The target is an anti-sigma factor antagonist from Streptomyces.

Target sequence: MDTGRRRPGRKREDDVNDPHEGHARADEATPRNTRLSICPLTDRAGVEVAGEICLPTHEAWEQALERVAQRQHGAYYFELSALTFIDMAGATALAMTAQGLHGGQRFVLECPPPALRRLLELFWPDLSVIEVAAS

Starting minibinder: ELRPYEELRDPEGFARAREPLIRALEEAGARDPRRSRQLQRIVERLKSFPPEEWEERRPDFVAALESVLAQ

Backbone model:
Amino acid sequence: MDTGRRRPGRKREDDVNDPHEGHARADEATPRNTRLSICPLTDRAGVEVAGEICLPTHEAWEQALERVAQRQHGAYYFELSALTFIDMAGATALAMTAQGLHGGQRFVLECPPPALRRLLELFWPDLSVIEVAAS
Amino acid sequence: ELRPYEELRDPEGFARAREPLIRALEEAGARDPRRSRQLQRIVERLKSFPPEEWEERRPDFVAALESVLAQ
Repeated sequence: MDTGRRRPGRKREDDVNDPHEGHARADEATPRNTRLSICPLTDRAGVEVAGEICLPTHEAWEQALERVAQRQHGAYYFELSALTFIDMAGATALAMTAQGLHGGQRFVLECPPPALRRLLELFWPDLSVIEVAAS
Repeated sequence: ELRPYEELRDPEGFARAREPLIRALEEAGARDPRRSRQLQRIVERLKSFPPEEWEERRPDFVAALESVLAQ
């Protein structure tokens, strides 16, 4: 599994007067891919997602989603407690993958970041194959 | 050129801005495949968005649109 890459956020957070040069690390392209990690869960069908979904990591995110969509089985879990950022492109990829699920498949999101919840409610309010687990 | 979104900040601006914004976003998506899927979803929601919910949802909608346009 390829674990994405880090990209400086373009500025949605910057509008709220937050990040500064303290976040720029010169070694983000280190031997480990540290910006996005996607690992299989051990106790159920799904993945744990950690890090950021942003322009440098979109390809890794989309590849992980494509692999999920090729399987036909019941609930597929996304454990998102360590997901610290997701942009509109990342949410769109998740939602479009969910729209293409075959009968019997659904996505269950555990601990989604508030930004992801708001994007799904706003742009995909009726996409019932995505469920948010009780936290 | 994509300034119709500024009219979305005005509570009365939704009705005036909706159609011009839809056209501008469709043109932007045609020029930029990276953002085409995101822009298409925004367009679809603009076409179907319940007007009575607009005031409550406007800030998040505008923020999402600005995020896509800043890429």

Every structure here, and every verdict on whether a mutation helps, hurts or leaves binding alone, is computed rather than measured.

Problem: Binder Asp60, in helix 3, just grazes the target's Arg118 and Leu122. A colleague thinks D60E will bind more poorly than the starting design, our first reference. Is that true?

Solution: No, predicted binding is comparable, and the reference stays. The longer Glu60 rests against target Arg118, while binder Gln38 loses a hydrogen bond to the backbone of target Ala89. Either acid probably suits the nearby positive charge.

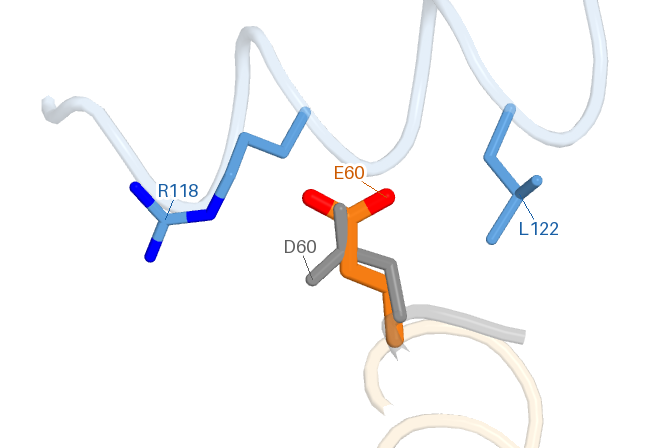
D60E beside target Arg118 and Leu122, with the old side chain in gray, the new one in orange and target residues in blue. Each close-up shows one of several predicted models, with close polar atoms joined by dashes; the text counts only contacts that most of the models share.

Problem: In helix 2, binder Arg45 hydrogen-bonds to the backbone of target Leu122 and lies against Phe123 and Pro125. Is complex formation favored or disfavored by R45L?

Solution: Strongly disfavored in the prediction, which finds no reliable bound arrangement. Leucine is hydrophobic, but it is shorter than arginine and its side chain cannot donate a hydrogen bond, which likely explains the loss.

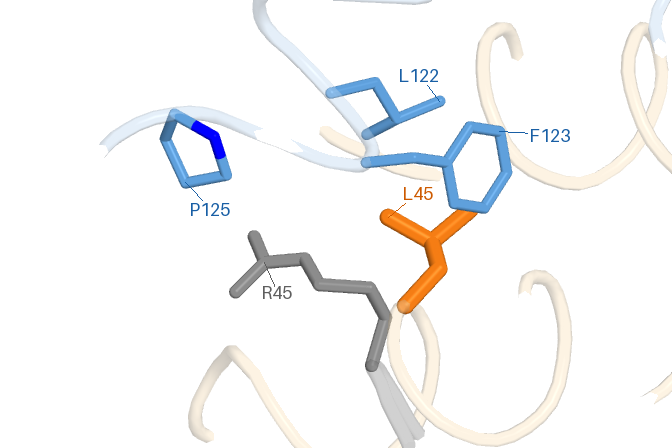
R45L overlaid on the reference pose, with target Leu122, Phe123 and Pro125.

Problem: Binder Gln38, in helix 2, touches target Met88, Ala89 and Thr92 and hydrogen-bonds to the Ala89 backbone. Does Q38S outperform the reference?

Solution: Yes, it is predicted to bind better and becomes the reference. Ser38 trades the glutamine's contacts for a hydrogen bond to target Thr92. A short hydroxyl side chain may fit more easily against this target helix, with less flexibility to give up on binding.

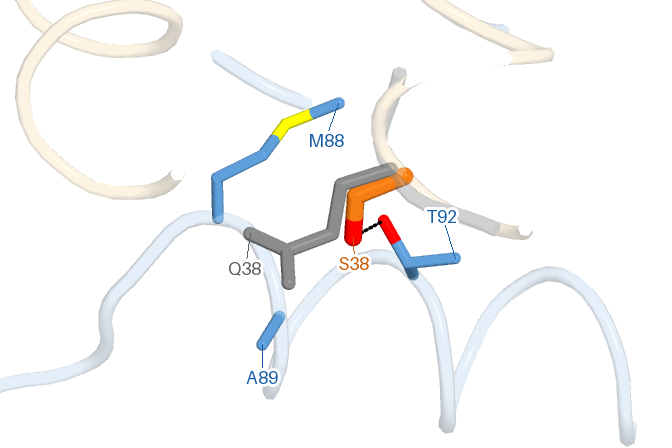
Q38S with target Met88, Ala89 and Thr92.

Problem: Binder Asp32 sits in a loop and makes no lasting contact with the target. Quick check on D32H: gain, loss or wash?

Solution: A predicted wash, so Asp32 stays. His32 does not engage the target either, which is presumably why removing the negative charge matters so little.

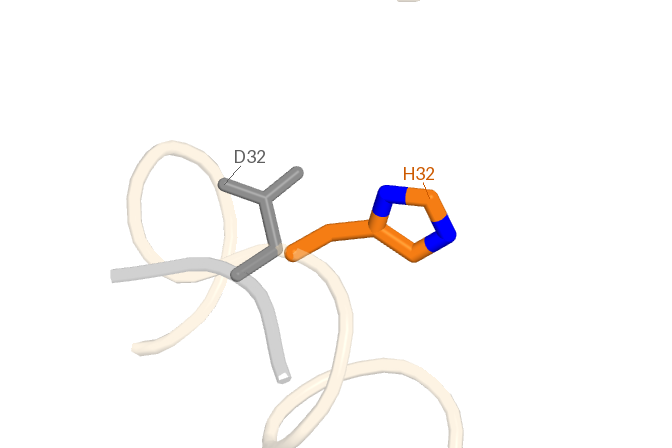
D32H, with no target residue near enough to draw.

Problem: In the binder's helix 3, Arg57 leans on target Leu122, and Ala64 on target Met88 and Phe123. Is binding preserved with R57L and A64G?

Solution: No, predicted binding falls sharply, and no convincing complex emerges. Glycine removes a methyl group from a hydrophobic contact and tends to loosen helices, while leucine may lack arginine's reach. Either mutation could be responsible.

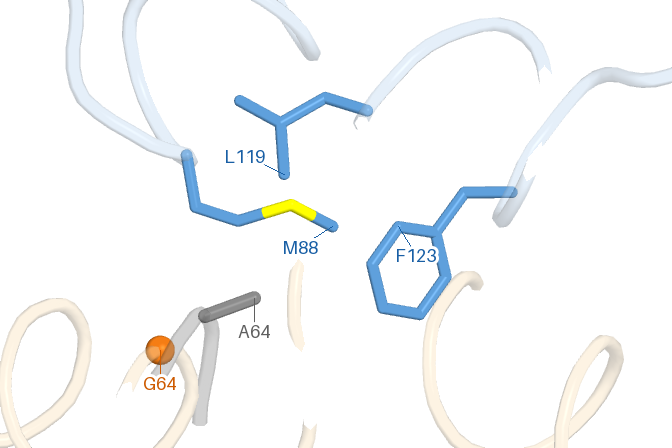
A64G superimposed on the reference pose, with target Met88, Leu119 and Phe123.

Problem: Along binder helix 2, Arg37 touches target Met96, Arg41 hydrogen-bonds to the target's Phe123 backbone and lies against Phe123 and Trp124, and Arg45 bonds to its Leu122 backbone. Would R37H, R41I and R45Q together weaken binding, as my colleague suspects?

Solution: Yes, the predicted loss is large, and the binder cannot be placed with confidence. Isoleucine cannot replace Arg41's hydrogen bond, and glutamine may be too short to replace Arg45's, though this design does not separate the three effects.

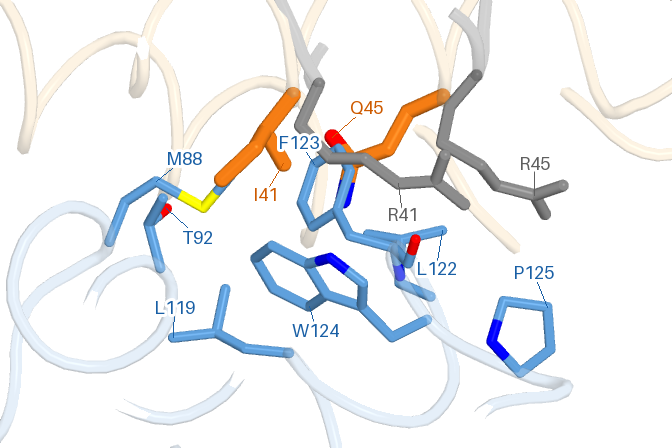
R41I and R45Q on the reference pose, near target residues including Leu122, Phe123, Trp124 and Pro125.

Problem: Binder Arg41 and Arg45 hold the target backbone at Phe123 and Leu122, and binder Arg57 also contacts Leu122. Do R41Q, R45A and R57F favor or disfavor the complex?

Solution: They are predicted to disfavor it heavily, leaving no trustworthy structure. Target Leu122 and Phe123 end a helix, where backbone carbonyls are typically free to accept hydrogen bonds. Arginine suits such a spot, so losing those at 41 and 45 is a plausible cause.

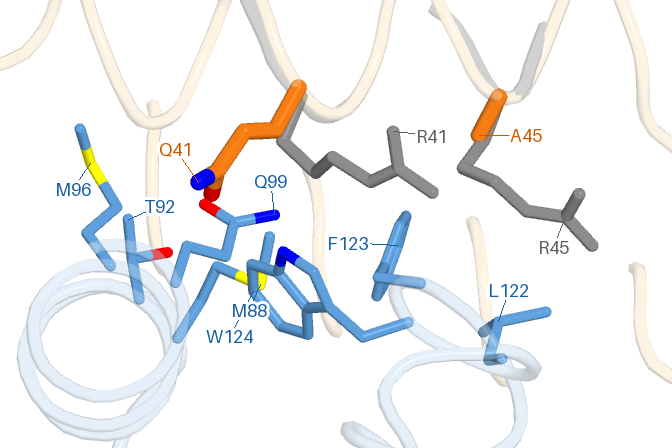
R41Q and R45A placed on the reference pose, with target residues including Leu122, Phe123 and Trp124.

Problem: Binder Ser38 bonds to target Thr92, its helix 2 neighbor Ile42 nestles against target Met88 and Phe123, and the binder's loop residue Phe49 covers target Leu122. Does a design with S38A, I42E and F49M outperform the reference?

Solution: No, it is predicted to underperform badly, with no well-defined binding mode. A charge pushed into the hydrophobic patch at position 42 is a natural suspect, but a hydroxyl and an aromatic ring disappear at the same time.

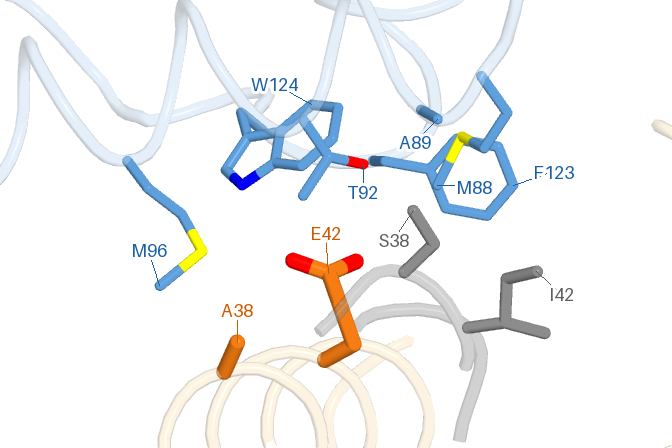
I42E and S38A overlaid on the reference pose, near target Met88, Ala89, Thr92 and Phe123.

Problem: In the reference, binder Arg37 touches target Met96, binder Arg41 engages target Phe123 and Trp124, and binder Asp60 forms a salt bridge with target Arg118. R37Y, R41S and D60Y: gain, loss or wash?

Solution: A large predicted loss, with no dependable complex to inspect. Serine is probably too short for Arg41's backbone hydrogen bond, and tyrosine cannot form the salt bridge, so two polar links may fail together.

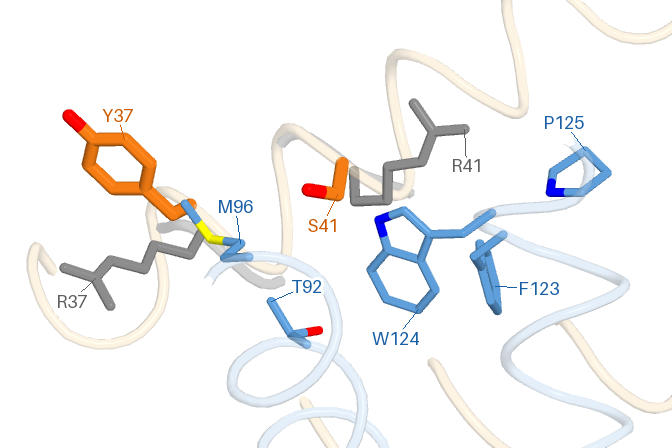
R41S and R37Y set on the reference pose, with target Thr92, Met96, Phe123 and Trp124.

Problem: Binder Arg37 contacts target Met96, whereas binder Glu26 in helix 1 and Val43 in helix 2 have no consistent target partner. Is binding preserved with E26R, R37P and V43A?

Solution: Preserved and improved, by prediction, and all three mutations enter the reference. Pro37 keeps the Met96 contact, and binder Ser67 gains a hydrogen bond to the backbone of target Met88. Proline is often tolerated near the start of a helix and may stiffen this one while offering a nonpolar ring, but the other two mutations could share the credit.

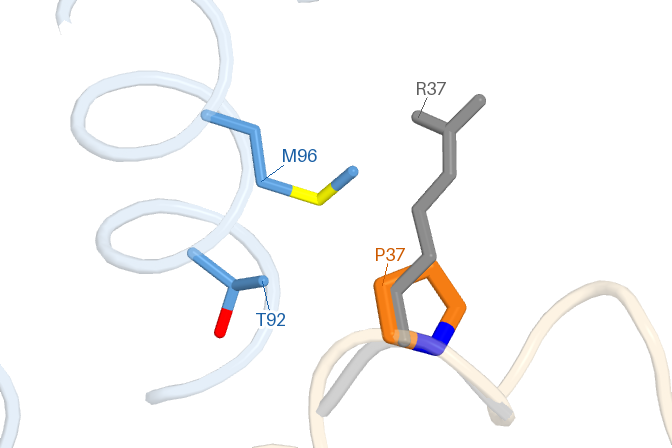
R37P with target Thr92 and Met96.

Problem: Binder Arg45 bonds to the target's Leu122 backbone, and binder Phe61, in helix 3, presses on target Leu122 and Phe123. My colleague expects R45F with F61M to bind more poorly. Do the predictions agree?

Solution: Yes, computed binding is far poorer, and the binder finds no clear placement. As with R45L, position 45 loses its hydrogen bond donor. That may be enough by itself, so the cost of Met61 remains unknown.

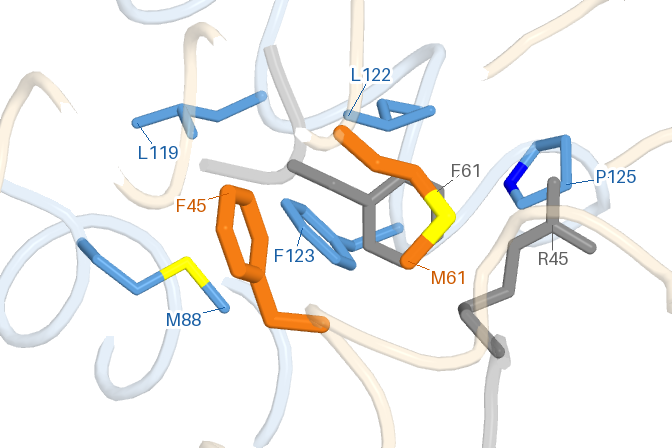
R45F and F61M superimposed on the reference pose, near target Leu119, Leu122, Phe123 and Pro125.

Problem: In binder helix 3, Ala64 contacts target Met88 and Phe123, and Val68 also meets Met88. The binder's terminal Gln71 touches target Leu55. Is the complex favored or disfavored by A64L, V68E and Q71E?

Solution: Strongly disfavored, according to the model. Leu64 adds a contact with target Leu119, and Glu68 bonds to the Met88 backbone but sits against the target's negatively charged Asp87. Glu71 lets go of Leu55, and binder Ser38 and Ser67 lose their hydrogen bonds, though Ser38 still touches target Thr92. Repulsion near Asp87 and the lost bonds plausibly outweigh the new contacts.

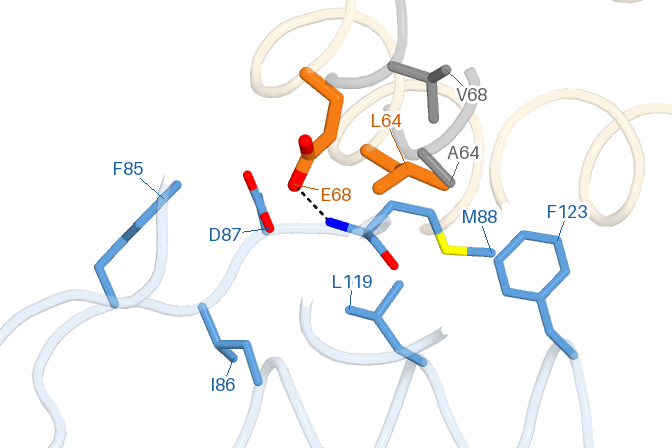
A64L and V68E, with target residues including Asp87, Met88, Leu119 and Phe123.

Problem: Binder Pro37 rests on target Met96, and binder Phe49 on target Leu122. Does the pair P37G and F49G outperform the reference?

Solution: No, its predicted binding is much weaker. Gly37 only brushes target Thr92 and Met96, and Gly49 has no stable contact. Binder Trp54 now meets Leu122, but binder Phe61 loses that residue and binder Gln71 loses target Leu55. The glycines likely cost both nonpolar surface and rigidity.

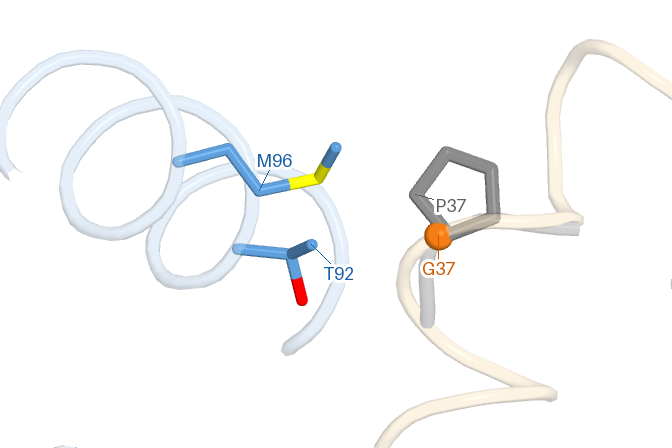
P37G with target Thr92 and Met96.

Problem: The methyl group of binder Ala64 sits against target Met88 and Phe123. Is A64V alone a gain, a loss or a wash?

Solution: A wash in the prediction, so Ala64 stays. Val64 keeps both contacts and reaches target Leu119, while binder Ser67 and Gln71 lose their links to target Met88 and Leu55, respectively. There seems to be room for a little more bulk, with gains and losses perhaps cancelling.

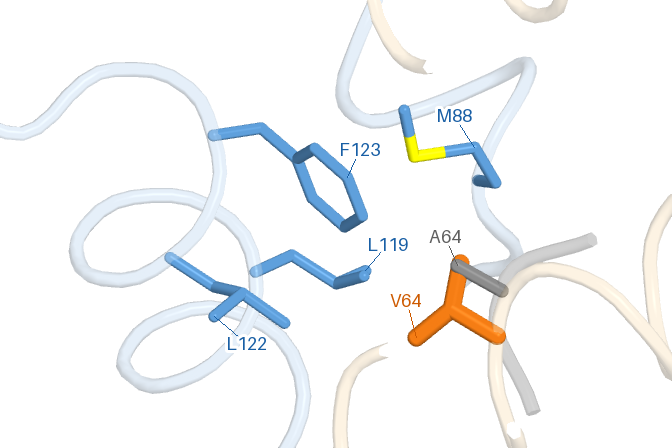
A64V among target Met88, Leu119, Leu122 and Phe123.

Problem: Leu21 and Gly29 lie in binder helix 1, neither in sustained contact with the target. Is binding preserved with L21G and G29A?

Solution: Yes, and it is predicted to improve, making this design the reference. Neither new residue engages the target, and binder Ser67 and Gln71 lose their links to target Met88 and Leu55, so the contacts do not explain the gain. A change in how helix 1 supports the fold is one possibility.

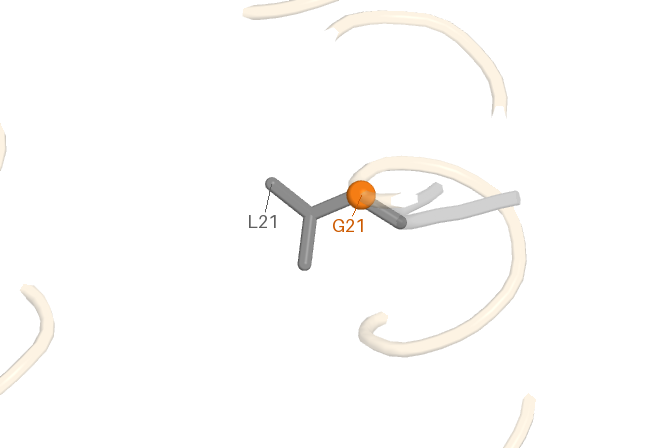
L21G, with no target residue close enough to show.

Problem: Binder Arg23 and Ala24, also in helix 1, have no regular target partners. Is my colleague justified in thinking that R23E with A24E weakens binding?

Solution: Yes, predicted binding is weaker. Both glutamates stay off the interface, and binder Ser67 even regains its bond to the target's Met88 backbone, so the contacts offer no explanation. The added negative charge might unsettle the binder or act on the target from a distance.

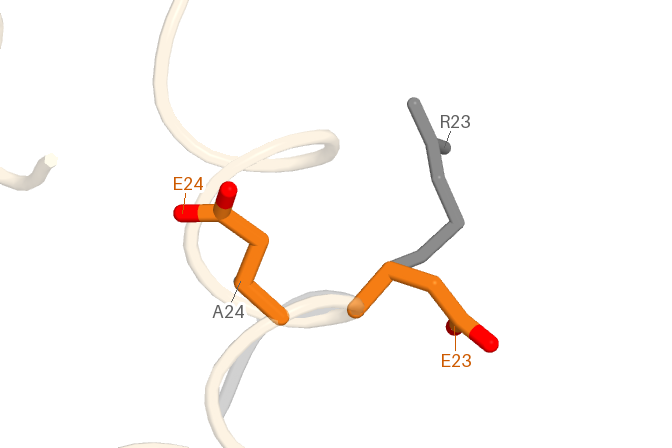
R23E and A24E, with the earlier binder overlaid on the new pose and no target residue near enough to draw.

Problem: Binder Arg41 bonds to the target's Phe123 backbone and lies along Phe123 and Trp124, while binder Phe61 contacts target Leu122 and Phe123. Do R41D and F61I favor or disfavor complex formation?

Solution: They greatly disfavor it in the model, which yields no credible complex. Aspartate puts a short, negative side chain where a long hydrogen bond donor met the backbone, and isoleucine lacks phenylalanine's broad face. Both may contribute.

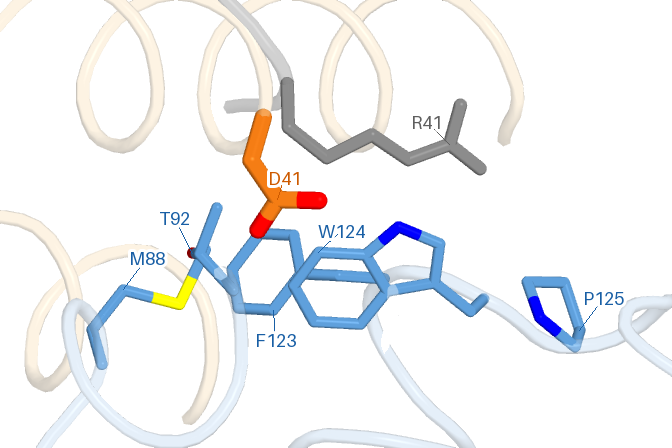
R41D overlaid on the reference pose, with target residues including Phe123, Trp124 and Pro125.

Problem: The binder's loop residue Arg34 only skims target Leu55, while its Phe61 sits on target Leu122 and Phe123. Does R34Q with F61N outperform the reference?

Solution: No, it is predicted to do far worse, and its bound position is uncertain. Since Arg34 makes so little contact, the likelier cause is a small, polar asparagine facing two hydrophobic side chains, although neither mutation is tested alone.

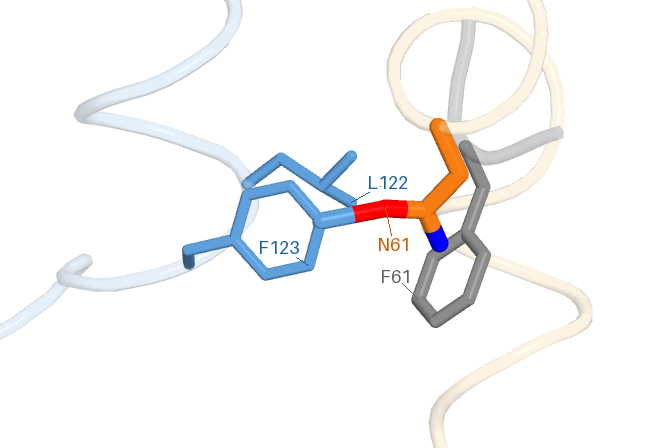
F61N with target Leu122 and Phe123.

The best design overall carries L21G, E26R, G29A, R37P, Q38S and V43A. It is predicted to bind far better than the starting design, and its interface is modelled with confidence.

Final sequence: ELRPYEELRDPEGFARAREPGIRALREAAARDPRRSPSLQRIAERLKSFPPEEWEERRPDFVAALESVLAQ

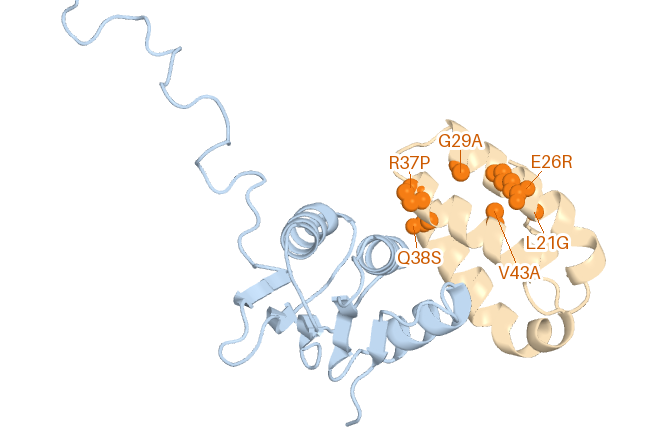
The whole final complex, with the target in pale blue, the binder in pale orange and side chains that differ from the start as orange spheres.

The predictions favor a binder that covers the target's hydrophobic Met88, Leu122 and Phe123 and hydrogen-bonds to the adjacent backbone. Binder Arg41 and Arg45 supply those bonds with long, positively charged side chains. Every design replacing either does far worse, although only Arg45 is changed on its own. The cover comes from the binder's aromatic Phe49 and Phe61, its aliphatic Ile42 and Val68, the long side chain of Arg57, and alanine or valine at 64.

Around that center, the predictions favor a small serine at binder position 38 for target Thr92 and accept either acid at 60 beside target Arg118. Proline at 37 fits against target Met96, and the final design's Gln71 hydrogen-bonds to target Asp87. Judging mostly from combined mutations, the things to avoid are losing the two backbone-binding arginines, putting polar or charged residues at binder positions 42 and 61, trimming contact residues to glycine, and placing an acid at 68 next to target Asp87.